The target is an HK97 gp10 family phage protein from Bacillales. Its site combines a helical surface, where hydrophobic and charged side chains mix, with neighboring strands and an acidic loop.

Target sequence: MKNVMTIAWEIAKEGAVKFGGKVKEYFAEALKMAWSIVKLTASTTTIQLAEGSRKHKTWVAEIVGLDAKYGFNRQFINGQEDENIRGLFFTLEEGKVYDVNCAQRGREYATIRKGKVVELSQNEVKALFA

The starting design is a 77-residue minibinder with three helices: NKEKEKQKLKKLLYRIFFVAPKMFKKMKKKKASKIVLRVAIVAAERLIRIAKKNGFKFLEKDFKDLLKKFKELLAKS

Computed backbone of the complex, before any changes:
């Protein structure tokens, strides 16, 4: 709700109080930090999947390329638990492609377009990395 | 309403926690100045207060762990 300028000014004031110096010494870096966070988070989407079990695990991996013989080069990403809400939460980046295994729904490929999950077929994924 | 807004805030904090380690690695690689690291510490402390105020215990712990890393990096700078 607060804009970036207000947040940056608050951080700079607190920095000057905590570490000394003038507020203006901190403001430029505080503004850069606030904008970096805004930019980096603007292209992410958080999804919730069923938590899974030993036999039916839930996981997500980013597809980063093709494997020469039979599939995809993948990088698994960490899910996050919530203390009150059931499920496993994953943060996904706009335009990246994911291999998704959900314990109750099975396996699918997906990408994020305009902040929304878009399902892809295996052939569509292969075409994207061809 | 209050619960919807609280959940929106929680999702935002998840996203921030996802990106913050990337920012830490970049600051370490570039040998960020003391001013930059002090700003990062203040930002982390603010996120901890927000998580605590709203009862987001896992996020509070996560940001505390991150704060520790920034403080260690500042001590070496």
């Amino acid at each position: 709700m607060k804009n970036v300028m207000t947040i940056a000014w608050e951080i700079a004031k607190e920095g000057a109080v905590k570490f000394g110096g003038k507020v203006k010494e901190y403001f430029a870096e505080a503004l850069k930090m606030a904008w970096s966070i805004v930019k980096l988070t603007a292209s992410t989407t958080t999804i919730q999947l069923a938590e899974g079990s030993r036999k039916h695990k839930t996981w997500v991996a980013e597809i980063v390329g093709l494997d020469a013989k039979y599939g995809f080069n993948r990088q698994f990403i960490n899910g996050q638990e919530d203390e009150n809400i059931r499920g496993l939460f994953f943060t996904l980046e706009e335009g990246k492609v994911y291999d998704v295994n959900c314990a109750q729904r099975g396996r699918e490929y997906a990408t994020i377009r305009k902040g929304k999950v878009v399902e892809l077929s295996q052939n569509e994924v292969k075409a994207l990395f061809a | 309403n209050k619960e919807k807004e609280k959940q929106k805030l929680k999702k935002l904090l998840y996203r921030i926690f996802f990106v913050a380690p990337k920012m830490f690695k970049k600051m370490k690689k570039k040998k960020a100045s003391k001013i930059v690291l002090r700003v990062a510490i203040v930002a982390a402390e603010r996120l901890i207060r927000i998580a605590k105020k709203n009862g987001f215990k896992f996020l509070e712990k996560d940001f505390k762990d991150l704060l520790k890393k920034f403080k260690e990096l500042l001590a070496k700078s």

All structures and binding effects described here are computed predictions, not experimental findings. Each round applies substitutions to the baseline, the best binder so far.

Round 1 changes M to F at position 27, R to M at 46 and F to S at 58, one in each helix. On the target, the methionine grazes M33, the arginine forms salt bridges with E10 and E14, and the phenylalanine lies against E81, D82 and E83. These substitutions render the binder no more or less sticky in the prediction, and the baseline stands. The salt bridges vanish, perhaps offset by closer packing on target M33 and a serine hydrogen bond to target E83.

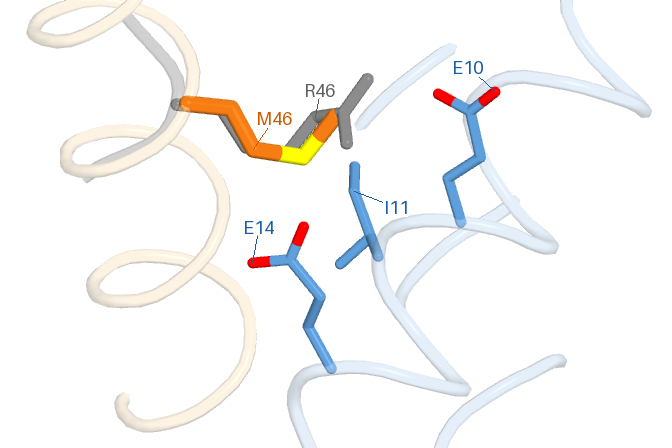
R to M at position 46 beside target E10, I11 and E14, with the old side chain gray, the new one orange and target residues blue. These views use one predicted model apiece and draw its polar contacts as dashes; only those that persist from model to model count as bonds in the text.

Round 2 changes F to Y at position 18 and V to D at 19, in helix 1. The phenylalanine rests on target T91 and E93, the valine on target L40 and T41. Predicted binding moves sharply downward. The binder shifts, its tyrosine meeting target R113 and its aspartate only brushing target L40 and K114. A charge probably suits the valine's largely nonpolar seat poorly.

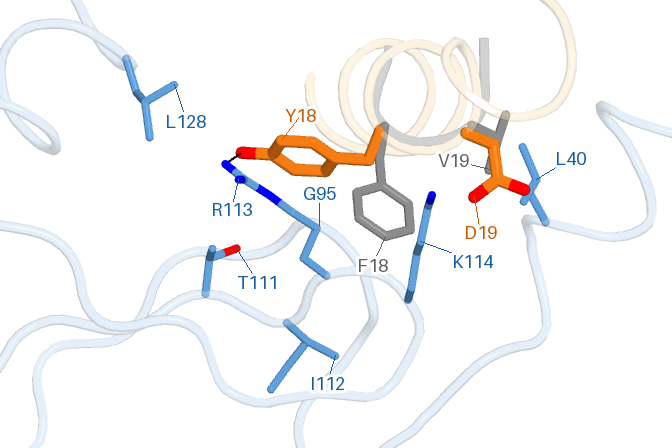
F to Y at 18 and V to D at 19 near target L40, R113 and K114, with the old binder overlaid on the new pose.

Round 3 changes R to Y at position 15, G to Y at loop position 55 and F to Y at 58. The arginine touches target T41, the glycine skims target E83, and the phenylalanine covers the acidic loop. This variant should bind less tightly than the baseline, according to the model. It docks differently, with binder Y55 against target I47 and V117, suggesting that the added rings favor another surface.

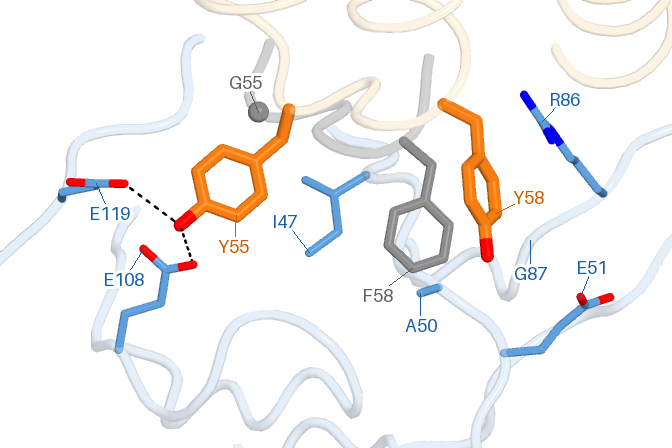
F to Y at 58 and G to Y at 55 near target I47, R86 and E108, with the old binder overlaid on the new pose.

Round 4 changes R to Q at position 15, F to S at 18 and D to N at 62. The first two touch target T41 and T91 respectively, while the aspartate, in helix 3, hydrogen-bonds to target Q80. If these are introduced, the predicted verdict is no change. That bond and the packing on target E93 are lost, but glutamine hydrogen bonds to target T41 and T44 may compensate.

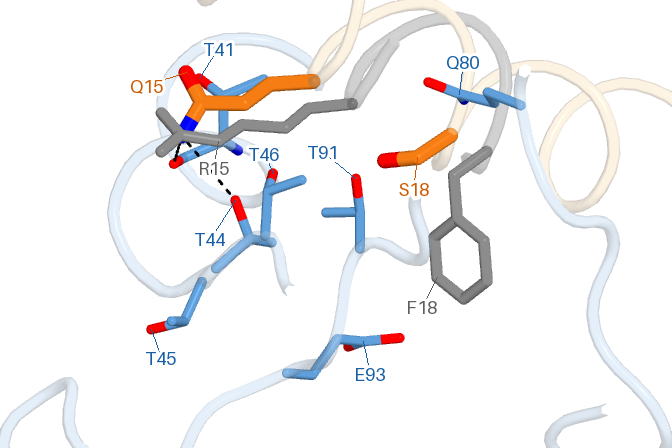
R to Q at 15 and F to S at 18 near target T41, T44, T91 and E93.

Round 5 changes Y to R at position 14, I to T at 16 and D to N at 62. In helix 1, the tyrosine lies on target Q80 and F89 and hydrogen-bonds to D82, and the isoleucine touches target I37. The aspartate bonds to target Q80. Modelled in complex, the variant is seemingly a stronger binder, and it becomes the baseline. Binder T16 keeps its neighbor, while N62 has no lasting contact. The arginine preserves the tyrosine's packing and forms a salt bridge with target D82, a plausible source of the gain, though it is not tested alone.

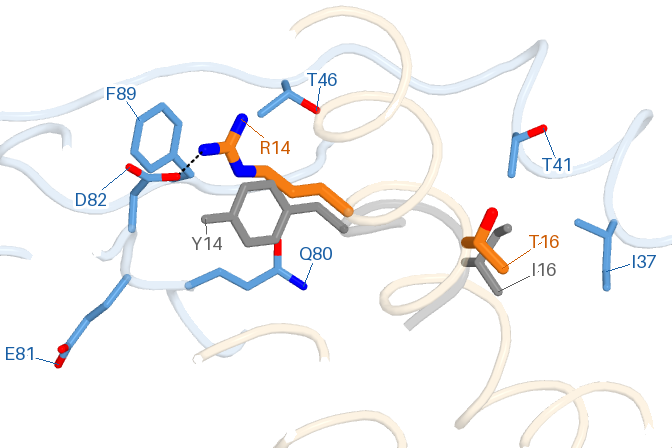
Y to R at 14 and I to T at 16 near target I37, Q80, D82 and F89.

Round 6 changes A to M at position 43, E to T at 45 and F to H at loop position 56. In helix 2, the alanine grazes target I11 and M33 and the glutamate pairs with target K18. The phenylalanine skims target E83. Computed binding is likely looser than the baseline's. The methionine reaches target I11, M33 and I37, but the salt bridge and the loop contact disappear, which may outweigh the added packing.

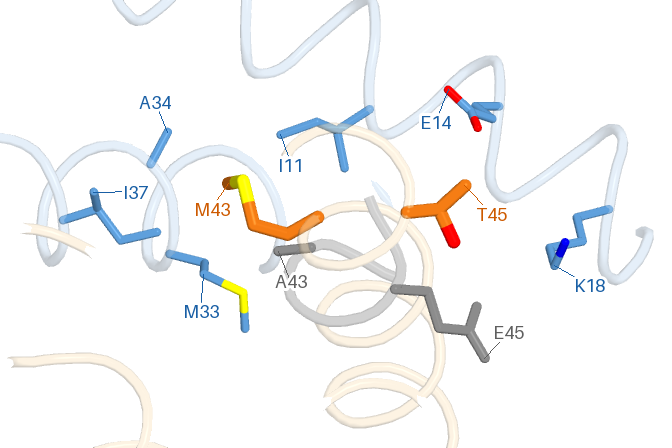
A to M at 43 and E to T at 45 near target I11, K18, M33 and I37.

Round 7 changes V to R at position 36, R to W at 38 and V to W at 42, along helix 2. These rest, in order, on target E29, on F19 and Y26, and on I11 and E14. The substitutions are predicted to render the binder far less sticky. No reliable docking emerges, so the new contacts are unknown. The larger side chains may overcrowd a close-fitting face.

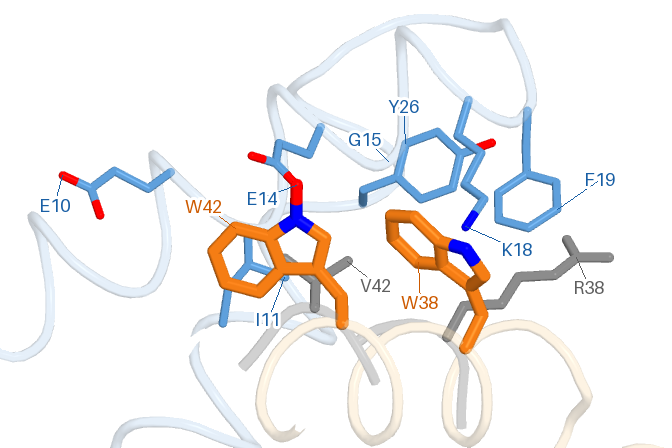
R to W at 38 and V to W at 42 with target I11, E14, F19 and Y26.

Round 8 changes R to E at position 14, F to I at 18 and R to V at 38. The first arginine pairs with target D82, the phenylalanine covers target T44, T91 and E93, and the second arginine lies on target F19 and Y26. The expected direction of binding is downward. The valine retains both aromatic neighbors, but the isoleucine keeps only target T91, and the glutamate probably repels target D82.

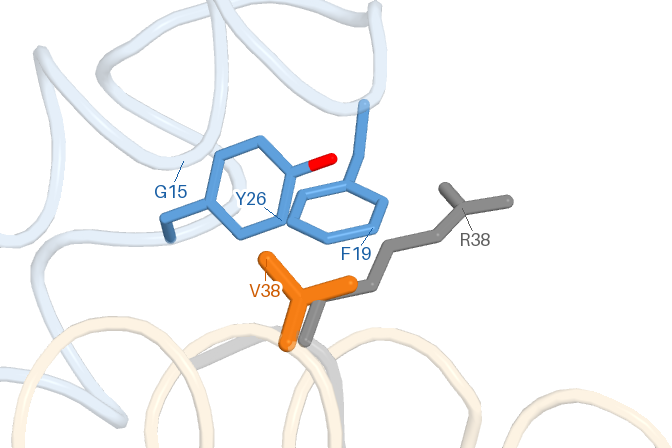
R to V at 38 beside target G15, F19 and Y26.

Round 9 changes A to V at position 20, M to L at 23 and F to R at 58. In helix 1, the alanine has no stable partner and the methionine touches target M33 and I37. The phenylalanine lies along the acidic loop. By prediction, this variant should bind more tightly than the baseline, which it replaces. The valine reaches target I37, the leucine meets target S36, and the arginine keeps the loop packing while adding a salt bridge to target E81. Both hydrophobic contact and charge pairing may contribute.

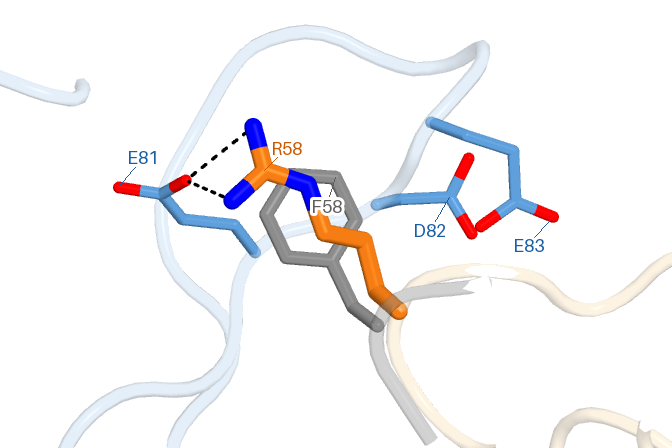
F to R at 58 beside target E81, D82 and E83.

Round 10 changes F to D at position 18 and V to T at 36. The ring covers target T44, T91 and E93, and the valine touches target E29. With both introduced, the computed verdict is no change, and neither is kept. The aspartate hydrogen-bonds to target Q80 and T91, and the threonine to target E29, so polar bonds apparently make up for lost packing.

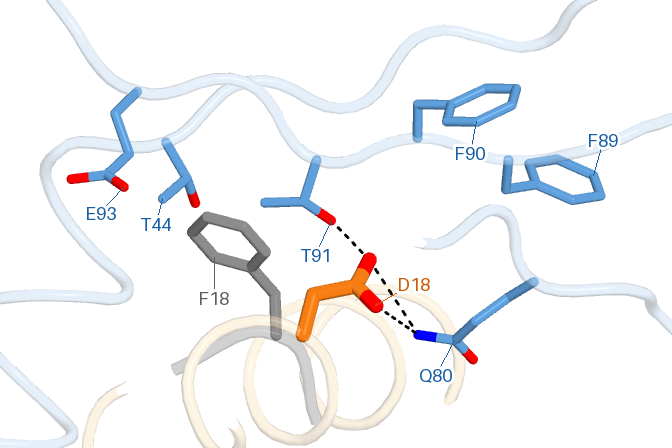
F to D at 18 near target T44, Q80, T91 and E93.

Round 11 changes K to H at position 10 and F to S at 17, in helix 1. The lysine bridges target D82 and E83, and the phenylalanine leans on target Q80. The modelled variant appears to be a weaker binder. The histidine and serine hydrogen-bond to target D82 and Q80 respectively, probably a poor exchange for a full positive charge and a ring's packing.

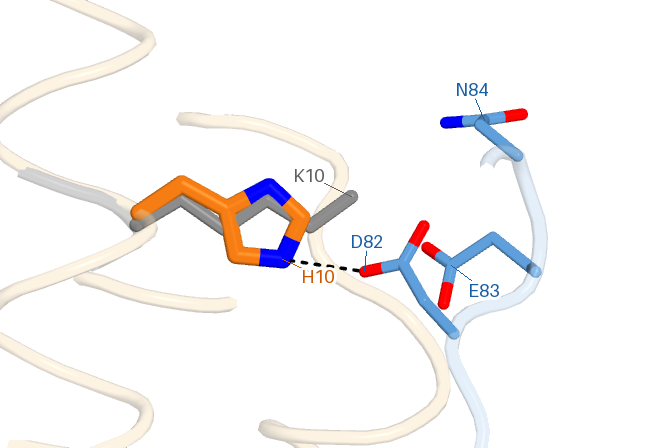
K to H at 10 beside target D82, E83 and N84.

Round 12 changes L to F at position 9 in helix 1 and R to E at 49 in helix 2. The leucine brushes target M1, and the arginine pairs with target E14. The prediction is a binder likely far looser than the baseline. Its placement is too uncertain to assign contacts, although turning a salt bridge into repulsion is a reasonable explanation.

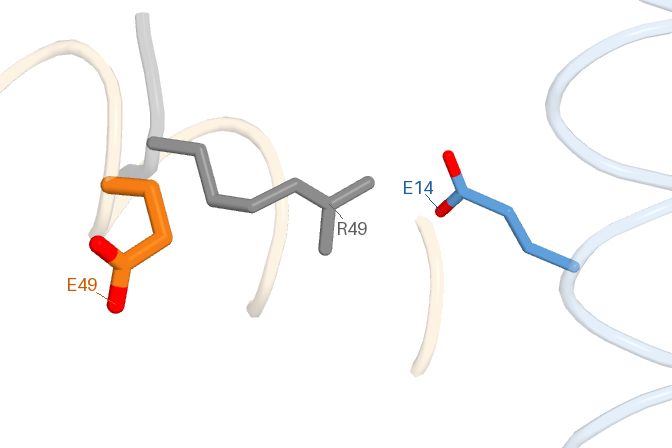
R to E at 49 with target E14.

Round 13 changes I to R at position 35, I to T at 41 and L to F at 59. In helix 2, the first isoleucine sits on target Y26 and E29 and the second on target F19. The leucine, in helix 3, grazes target Q80. These substitutions leave the modelled binder less sticky. All three positions keep their neighbors, and the arginine adds a bond to the backbone of target E25. Local contacts do not explain the decline, though elsewhere binder K10 loses its bridge to target E83.

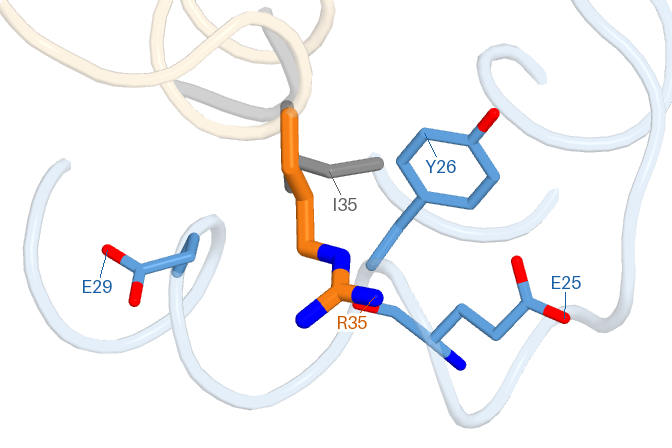
I to R at 35 beside target E25, Y26 and E29.

Round 14 changes Q to M at position 7 and K to N at 11, both in helix 1 and without lasting target contacts. Predicted binding moves upward, and the variant becomes the baseline. The methionine only skims target I85 and the asparagine target T46, so the contacts offer no clear reason.

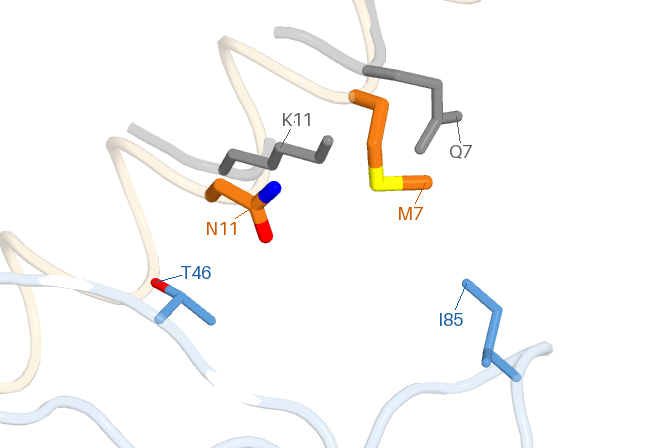
K to N at 11 and Q to M at 7 near target T46 and I85.

Round 15 changes K to Y at position 10, K to H at 22 and R to K at 58. All three form salt bridges, in order with target D82 and E83, with E93, and with E81. This variant is expected to bind less tightly than the baseline. Only the last bridge survives, and binder K58 covers less of the loop than arginine does. The tyrosine and histidine gain hydrogen bonds, which may not repay the lost charges.

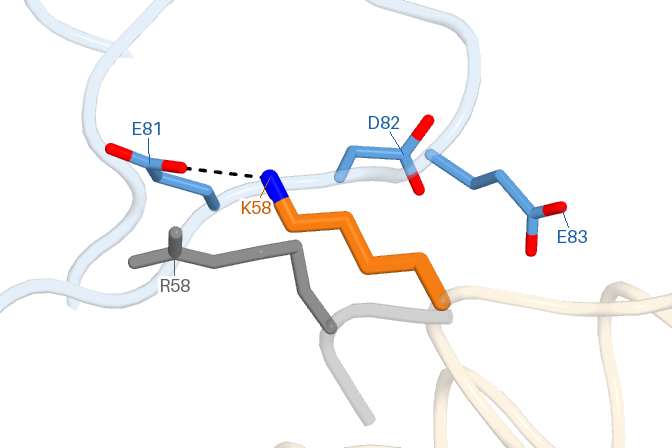
R to K at 58 beside target E81, D82 and E83.

Round 16 changes R to E at position 14, F to E at 17 and L to P at 59. All three touch target Q80, the leucine only lightly, and the arginine also engages target D82 and F89. If these are introduced, the predicted verdict is severe impairment. Binder E14 faces the like charge of target D82, and the other two lose contact. Repulsion is a likely cause, and proline may also distort helix 3.

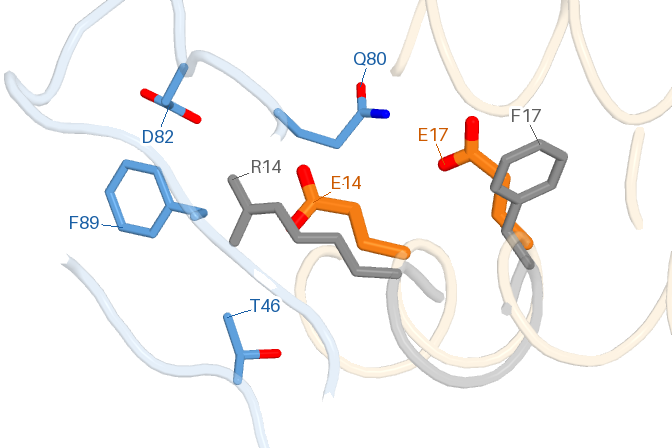
R to E at 14 and F to E at 17 near target Q80, D82 and F89.

Round 17 changes R to P at position 14, L to K at 23 and R to M at 46. The first arginine pairs with target D82, the leucine rests on target S36 and L40, and the second arginine bridges target E10 and E14. Modelled with the target, this is seemingly a much weaker binder. It shifts, and although the lysine pairs with target E29, the bridges from binder positions 10, 14 and 46 disappear. Proline probably compounds that loss by disturbing helix 1.

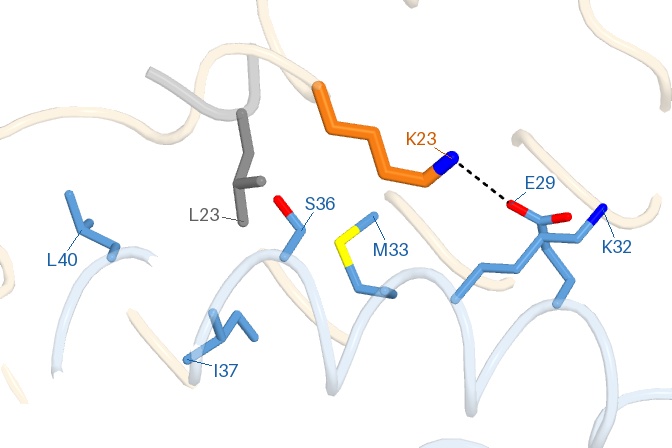
L to K at 23 near target E29, K32, M33 and S36.

The best design is the baseline from round 14, predicted to bind far better than the start. It carries the substitutions of rounds 5, 9 and 14, giving binder M7, N11, R14, T16, V20, L23, R58 and N62, and its interface is modelled with confidence.

Final sequence: NKEKEKMKLKNLLRRTFFVVPKLFKKMKKKKASKIVLRVAIVAAERLIRIAKKNGFKRLEKNFKDLLKKFKELLAKS

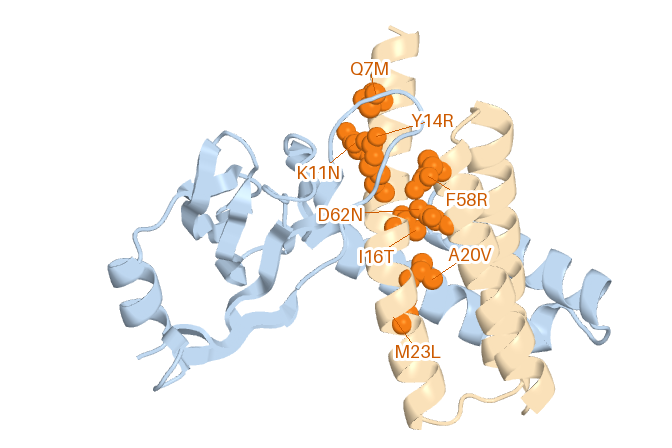
The final complex, with the target pale blue, the binder pale orange and side chains that differ from the start as orange spheres.

The predictions favor positive side chains around the target's acidic loop, where binder K10, R14 and R58 together engage target E81, D82 and E83. Further along helix 1, they favor hydrophobic residues at 19, 20 and 23 against the target helix bearing I37 and L40, with binder K22 beside target E93. Position 18 seems more permissive, since variants with serine or aspartate there hold level.

On helix 2, the favored design keeps compact hydrophobic residues at 35, 36, 39, 41 and 42 against the surface around target I11, F19, Y26 and M33. Complementary charges border this patch: binder E45 meets target K18, and binder R46 and R49 meet target E14, although one variant gives up R46 at no net cost.

Because the substitutions come in groups, individual liabilities remain inferences. The predictions nevertheless argue against acidic residues at binder positions 14, 19 and 49, losing the charge at 10, several bulky additions to the contact face of helix 2, and proline within the helices.